Shaping a minibinder for the sheet face of holo-ACP synthase

A beta sheet is an awkward surface to bind. Its greasy and polar side chains lie side by side, so a partner must cover the former without stranding the latter away from water. Our target, holo-ACP synthase from Paenibacillus, offers such a site, with acidic residues in a loop at one edge.

Target sequence: MIGVGTDIVNFSHLRAITLVQEDPFIQKTYTPNEIAQAISRPEPFYYYVTRFAGKEAVFKSLAISGEGVSLKEIEILNDAEGRPNVILHGEIAKRVLQSSCAQVKISLSYDTDYAVAFAIAADGRSI

Starting minibinder, 84 residues: MKIIMKPKDKKNDDPKAIEEITITVDEKAGKLTASVKLKGGKTITHSISLKEFENPKKLVELLKKNGEKLSSSPNFKVTLVPPQ

The two are predicted to dock like this:
Amino acid sequence: MIGVGTDIVNFSHLRAITLVQEDPFIQKTYTPNEIAQAISRPEPFYYYVTRFAGKEAVFKSLAISGEGVSLKEIEILNDAEGRPNVILHGEIAKRVLQSSCAQVKISLSYDTDYAVAFAIAADGRSI
Amino acid sequence: MKIIMKPKDKKNDDPKAIEEITITVDEKAGKLTASVKLKGGKTITHSISLKEFENPKKLVELLKKNGEKLSSSPNFKVTLVPPQ
């Protein structure tokens, strides 16, 4: 299996949400580790919006059922070199393991008023 | 090699709606590139260096073998354009 996903998020959708760590949307959508990375940045908004687009792109690349899953189960963290890495949790991780999908790679970017993400998922092996 | 993804629903006129996604594998340049064209005419390009993949030759093999059968969103028609 090999899957591809992409997503575009208009900034106006997230700008209408209070982007503090206590906000119910933030707590429901992002992991504590993601929140910690976001608030360490001068402008957490861009971290949140690119991860939101990234989580959607990753989900689309996996070709699994969305019933009973949450975007919080798709964790996207920067490594020491600033590259985003995908970590799957919960029900999504269980369904991916059952399908033998091994790795997901992503690219995140934004422009003036939207974020764009691209994800590629492959089974069985490192890609 | 290219993989072209076109939305099945062509009636969405939002200028920020996706018109086409082109995924290009350039083995000589060592890049996988996704070009996202919006209905408003803007194009956004993503590149991932093939060096970021543990086995880039295997990735290229999988794309060639399964390019039109990608487990992507059901909202796209996917076409593989082989290298010449």

Every structure and every effect on binding here is computed, not measured. Each round makes one or more swaps in the working design, the best binder so far, and is judged against it.

Round 1 tries K16→G, and predicted affinity is about the same. The lysine, in a binder loop, forms a salt bridge with target D113 and rests against target Y114, whereas glycine only grazes Y114. Binder K42 picks up a bridge to D113, which may offset the loss. The swap is not kept.

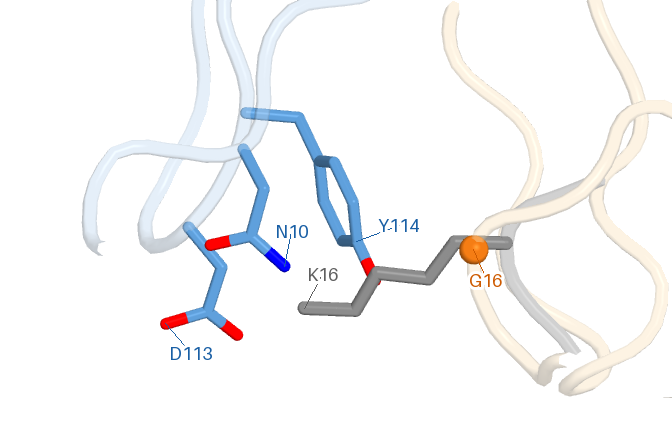
K16→G beside target N10, D113 and Y114, with the old side chain gray, the new one orange and target residues blue. Each close-up shows one of several predicted models, with close polar atoms joined by dashes; the text counts only contacts that most of the models share.

In round 2, A34→N is superior by the score and enters the working design. Alanine on the binder's third strand touches target F118. Asparagine keeps that contact and adds a hydrogen bond to target T6. Giving that hydroxyl a partner plausibly helps, though other contacts shift too: the backbone of binder S47 now bonds to target S107, while binder S71 lets go of target I2.

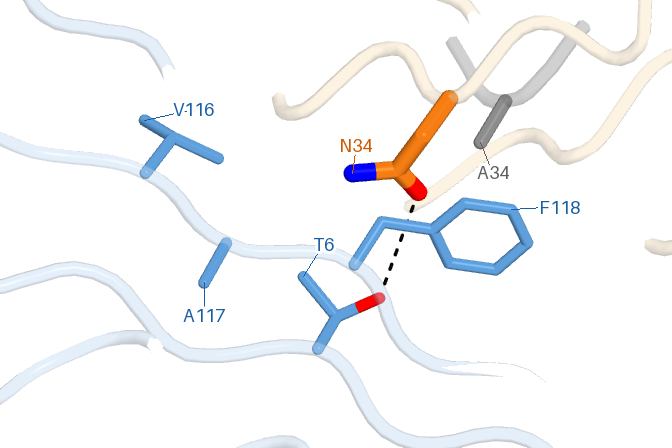
A34→N with target T6, V116, A117 and F118.

Round 3, E54→K, leaves predicted affinity essentially unchanged. Either residue in this binder loop makes a backbone-to-backbone hydrogen bond with target I127, which probably explains why reversing the side chain's charge matters little. Glutamate stays.

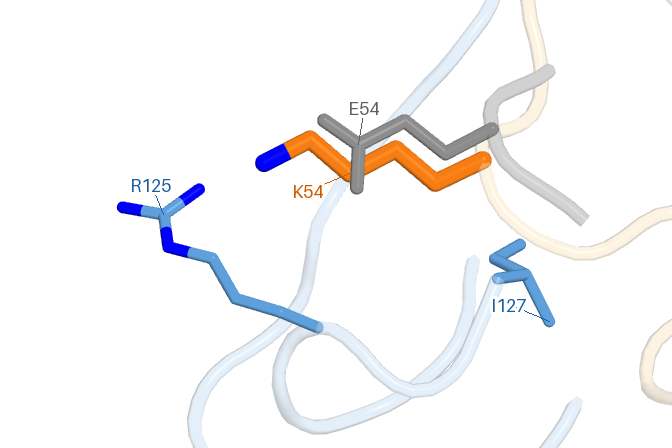
E54→K near target R125 and I127.

Round 4 repeats K16→G, now with binder N34 in place, and predicted affinity is higher. In this background the lysine lies against target N10 and Y114 and has no salt bridge to give up. Glycine only brushes target I8 and Y114, so the contacts do not explain the gain. Glycine is carried forward. Notice that the same swap can fare differently once another position has changed.

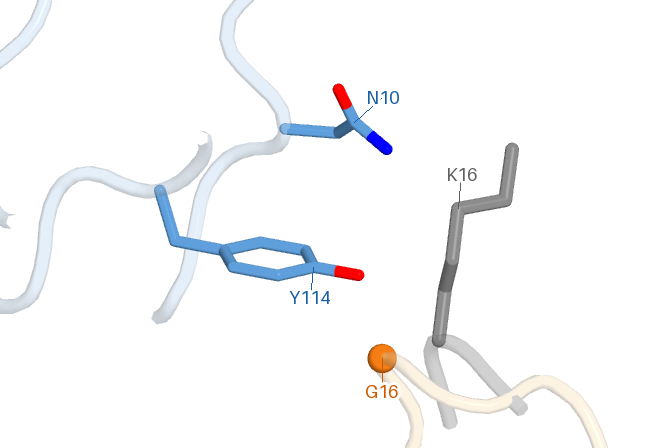
K16→G with target N10 and Y114.

With E52→Q, round 5 is about level by the score. This binder loop residue bonds to target K105 through its backbone, which glutamine does just as glutamate did. The working design stands.

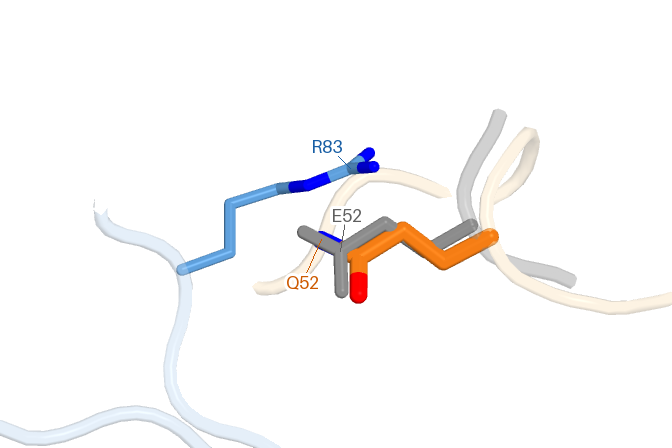
E52→Q near target R83.

Round 6 makes D13→N, and predicted affinity holds steady. Neither residue at this binder loop position keeps any lasting contact with the target, and the swap is dropped.

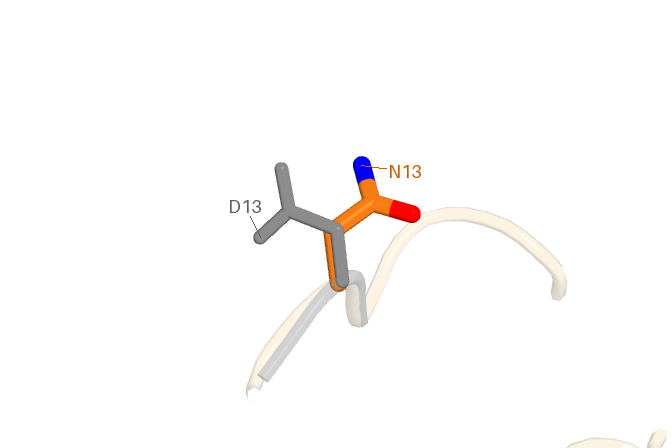
D13→N, with no target residue near enough to be drawn.

Round 7 brings N66→L, which roughly ties by the score. Asparagine on the binder's helix touches target I2, and leucine extends that contact to G3 and V4. However, binder L70 loses its hold on I2 and V4, so one leucine seems simply to take over from another. The swap is not adopted.

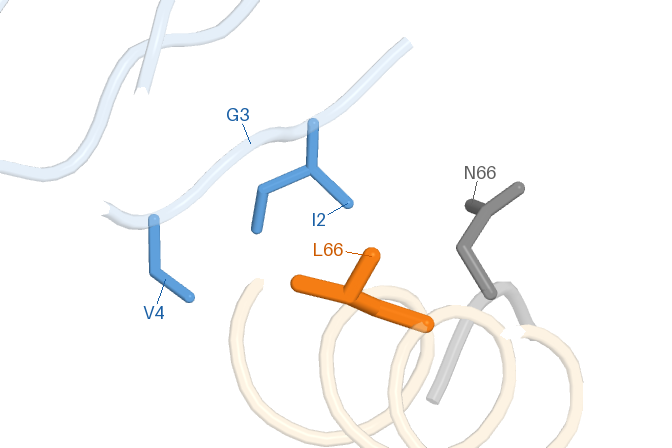
N66→L against target I2, G3 and V4.

Round 8 combines E52→Q + N66→L + K69→R, with no real change in predicted affinity. Binder Q52 keeps the backbone bond to target K105, and L66 again replaces binder L70 on target I2 and V4. On the binder's helix, K69 had no stable partner, while arginine bonds to the backbone of target I2. An added hydrogen bond need not improve a design, and none of the three is kept.

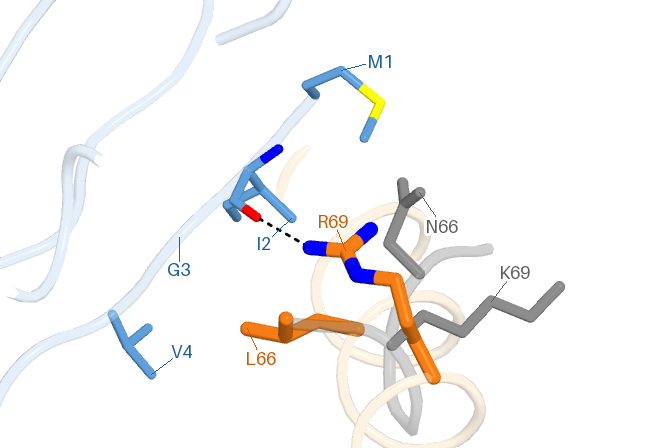
N66→L + K69→R with target M1, I2, G3 and V4.

In round 9, H46→K gives far lower predicted affinity and is discarded. Histidine, on the binder's fourth strand, sits over the middle of the site, bonding to target S107 and lying against S109, V116, A117 and F118. Lysine reaches the backbone of target L108 and still touches S109, but gives up the rest, and neighboring binder residues S47 and I48 lose contacts too. A flexible, charged chain is probably costly to bury here without an acidic partner.

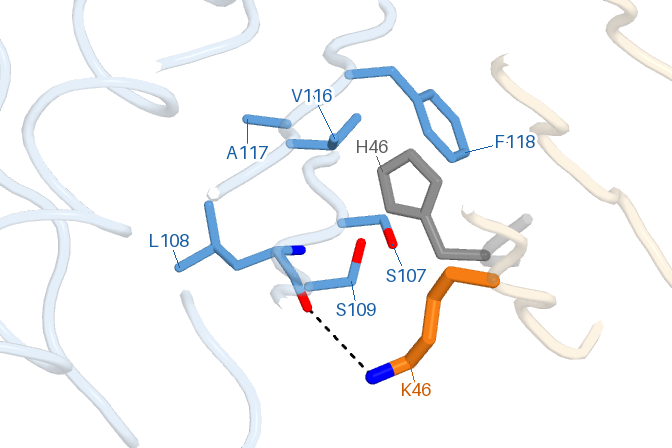
H46→K among target S107, L108, S109, V116, A117 and F118.

Round 10 pairs H46→N + N66→L, and the result is superior by the score. Asparagine keeps the bond to target S107 and the contact with V116 and F118, and adds bonds to target S109 and the backbones of S107 and V116. Binder L66 covers target I2, G3 and V4, as in round 7. Since it made no difference alone, the gain points to N46, by itself or with the leucine's help. A compact, neutral amide both donates and accepts hydrogen bonds, and seems to suit this polar patch better than histidine or lysine. Both swaps join the working design.

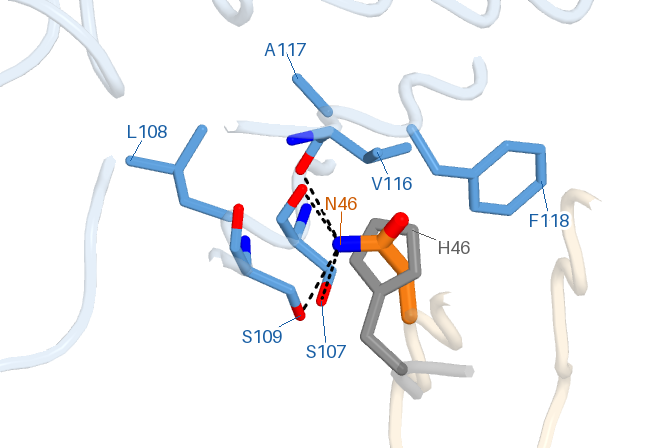
H46→N with target S107, S109, V116 and F118.

Round 11, K42→E + L66→R, is inferior by the score. Lysine on the binder's fourth strand forms salt bridges with target D111 and D113 and a hydrogen bond with T112. Glutamate instead puts a negative charge beside both aspartates. On the helix, arginine keeps target I2 but loses G3 and V4. Charge repulsion is a likely cause, but the round cannot separate it from the lost packing. Neither swap is kept.

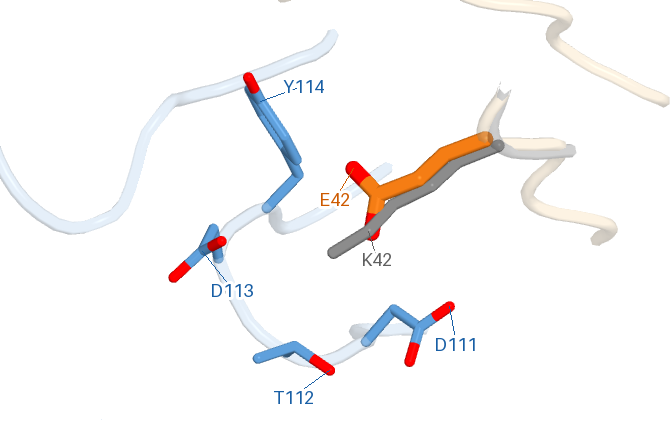
K42→E facing target D111, T112, D113 and Y114.

For I23→S + L32→F + N55→D in round 12, predicted affinity is far lower. The variant cannot be placed reliably on the target, so only the old contacts guide us. Binder I23, on the second strand, covers target V4 and F118. Binder L32, on the third, covers target F118 and I120, while loop residue N55 just skims target S126 and I127. Serine may uncover the greasy patch and phenylalanine may crowd it, but no single swap can be blamed. All are dropped.

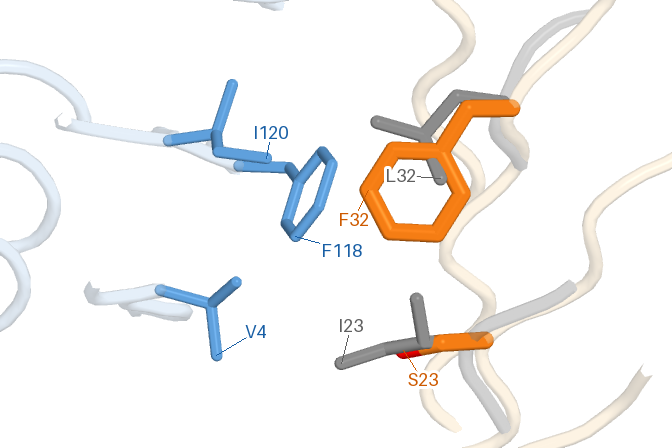
L32→F + I23→S, overlaid on the earlier design's pose, with target V4, F118 and I120.

Round 13 tests K42→Y + I48→Y + L62→E, which is far inferior by the score, again with no trustworthy model of the complex. Tyrosine cannot make binder K42's salt bridges to the acidic loop. Binder I48, on the fourth strand, fits against target K105, I106 and F118, where a ring may be too bulky. Binder L62, on the helix, touches target I2, an unlikely partner for a charge. Any of these could contribute, and the working design is unchanged.

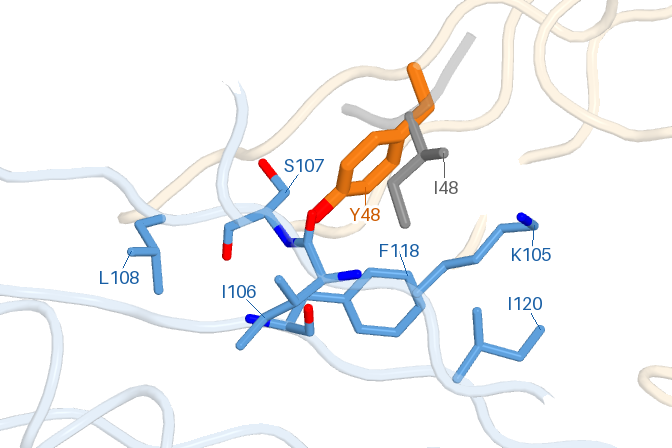
I48→Y, overlaid on the earlier design's pose, with target K105, I106, S107, F118 and I120.

Round 14 introduces I44→L + K69→R + F76→W, and predicted affinity is higher. Isoleucine on the binder's fourth strand touches target D111 and V116, and leucine also reaches I8 and Y114. Binder R69 gains the bond to the backbone of target I2, while position 76, on the binder's fifth strand, has no steady target contact before or after. Leucine's wider reach is an attractive explanation, but nothing isolates it. All three are carried forward.

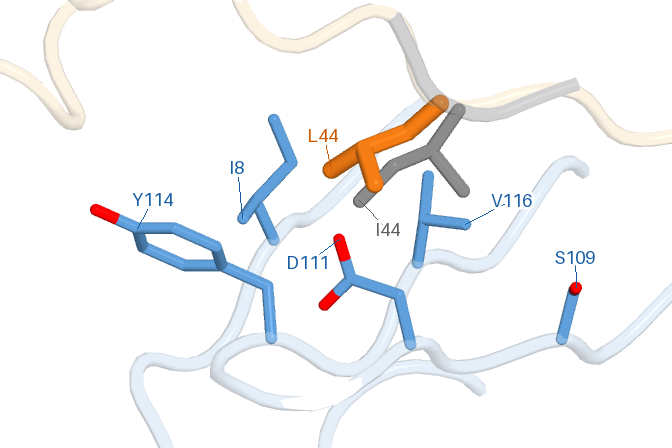
I44→L with target I8, S109, D111, Y114 and V116.

Round 15 restores two starting residues, N34→A + L66→N, and predicted affinity is much lower. Alanine loses the hydrogen bond to target T6, asparagine loses target V4, and binder L44 slips off target I8. Rounds 2 and 7 suggest that binder position 34 matters more, although the background has since changed. Both reversions are rejected.

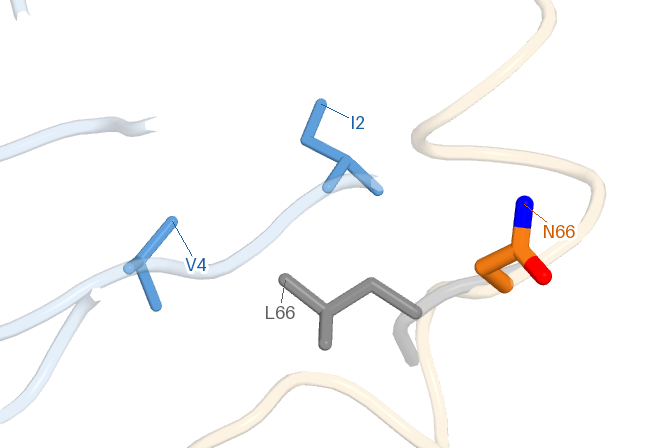
L66→N beside target I2 and V4.

In round 16, I48→M is comparable by the score. Methionine preserves isoleucine's contacts with target K105, I106 and F118 and adds S107. Either nonpolar chain appears to fill this space adequately, and isoleucine stays.

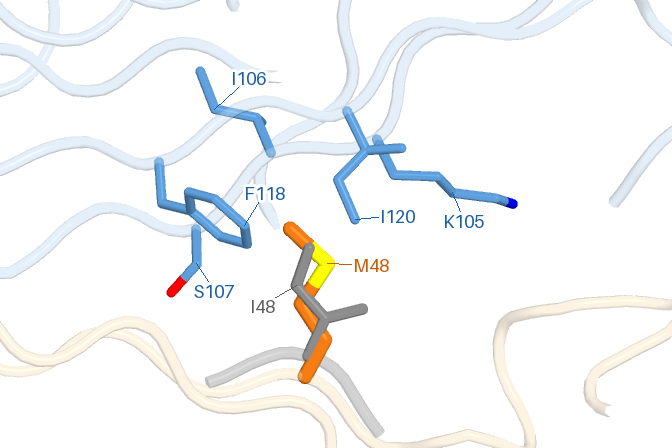
I48→M with target K105, I106, S107, F118 and I120.

The best design overall is the one from round 14, carrying K16→G + A34→N + I44→L + H46→N + N66→L + K69→R + F76→W. Its predicted affinity is far higher than that of the starting design, and its interface is modelled with confidence.

Final sequence: MKIIMKPKDKKNDDPGAIEEITITVDEKAGKLTNSVKLKGGKTLTNSISLKEFENPKKLVELLKKLGERLSSSPNWKVTLVPPQ

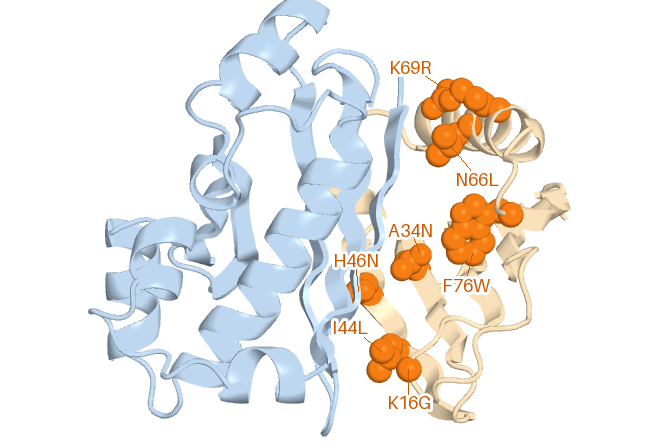
The whole final complex, with the target pale blue, the binder pale orange and side chains that differ from the start as orange spheres.

The predictions favor a binder that meets this sheet's polar groups with small, neutral amides: N34 for target T6, and N46 for target S107 and the nearby backbone. Around them, the favored design keeps a nonpolar cover. Binder I23, L32 and I48 lie over target F118, with methionine tolerated at 48, and binder L44 spans target I8, Y114 and V116. At one edge, helix leucines 62, 63 and 66 cover target I2. At the acidic loop, a positive K42 on the binder pairs with target D111 and D113. Glycine is favored at binder position 16 once N34 is present, while the charge changes tried at 13, 52 and 54 make little difference.

The clearest thing to avoid, by these predictions, is lysine at binder position 46. With less certainty, because the swaps came in groups, they also argue against removing the positive charge at 42, putting polar or charged residues at 23, 62 or 66, and placing aromatic rings at 32 or 48.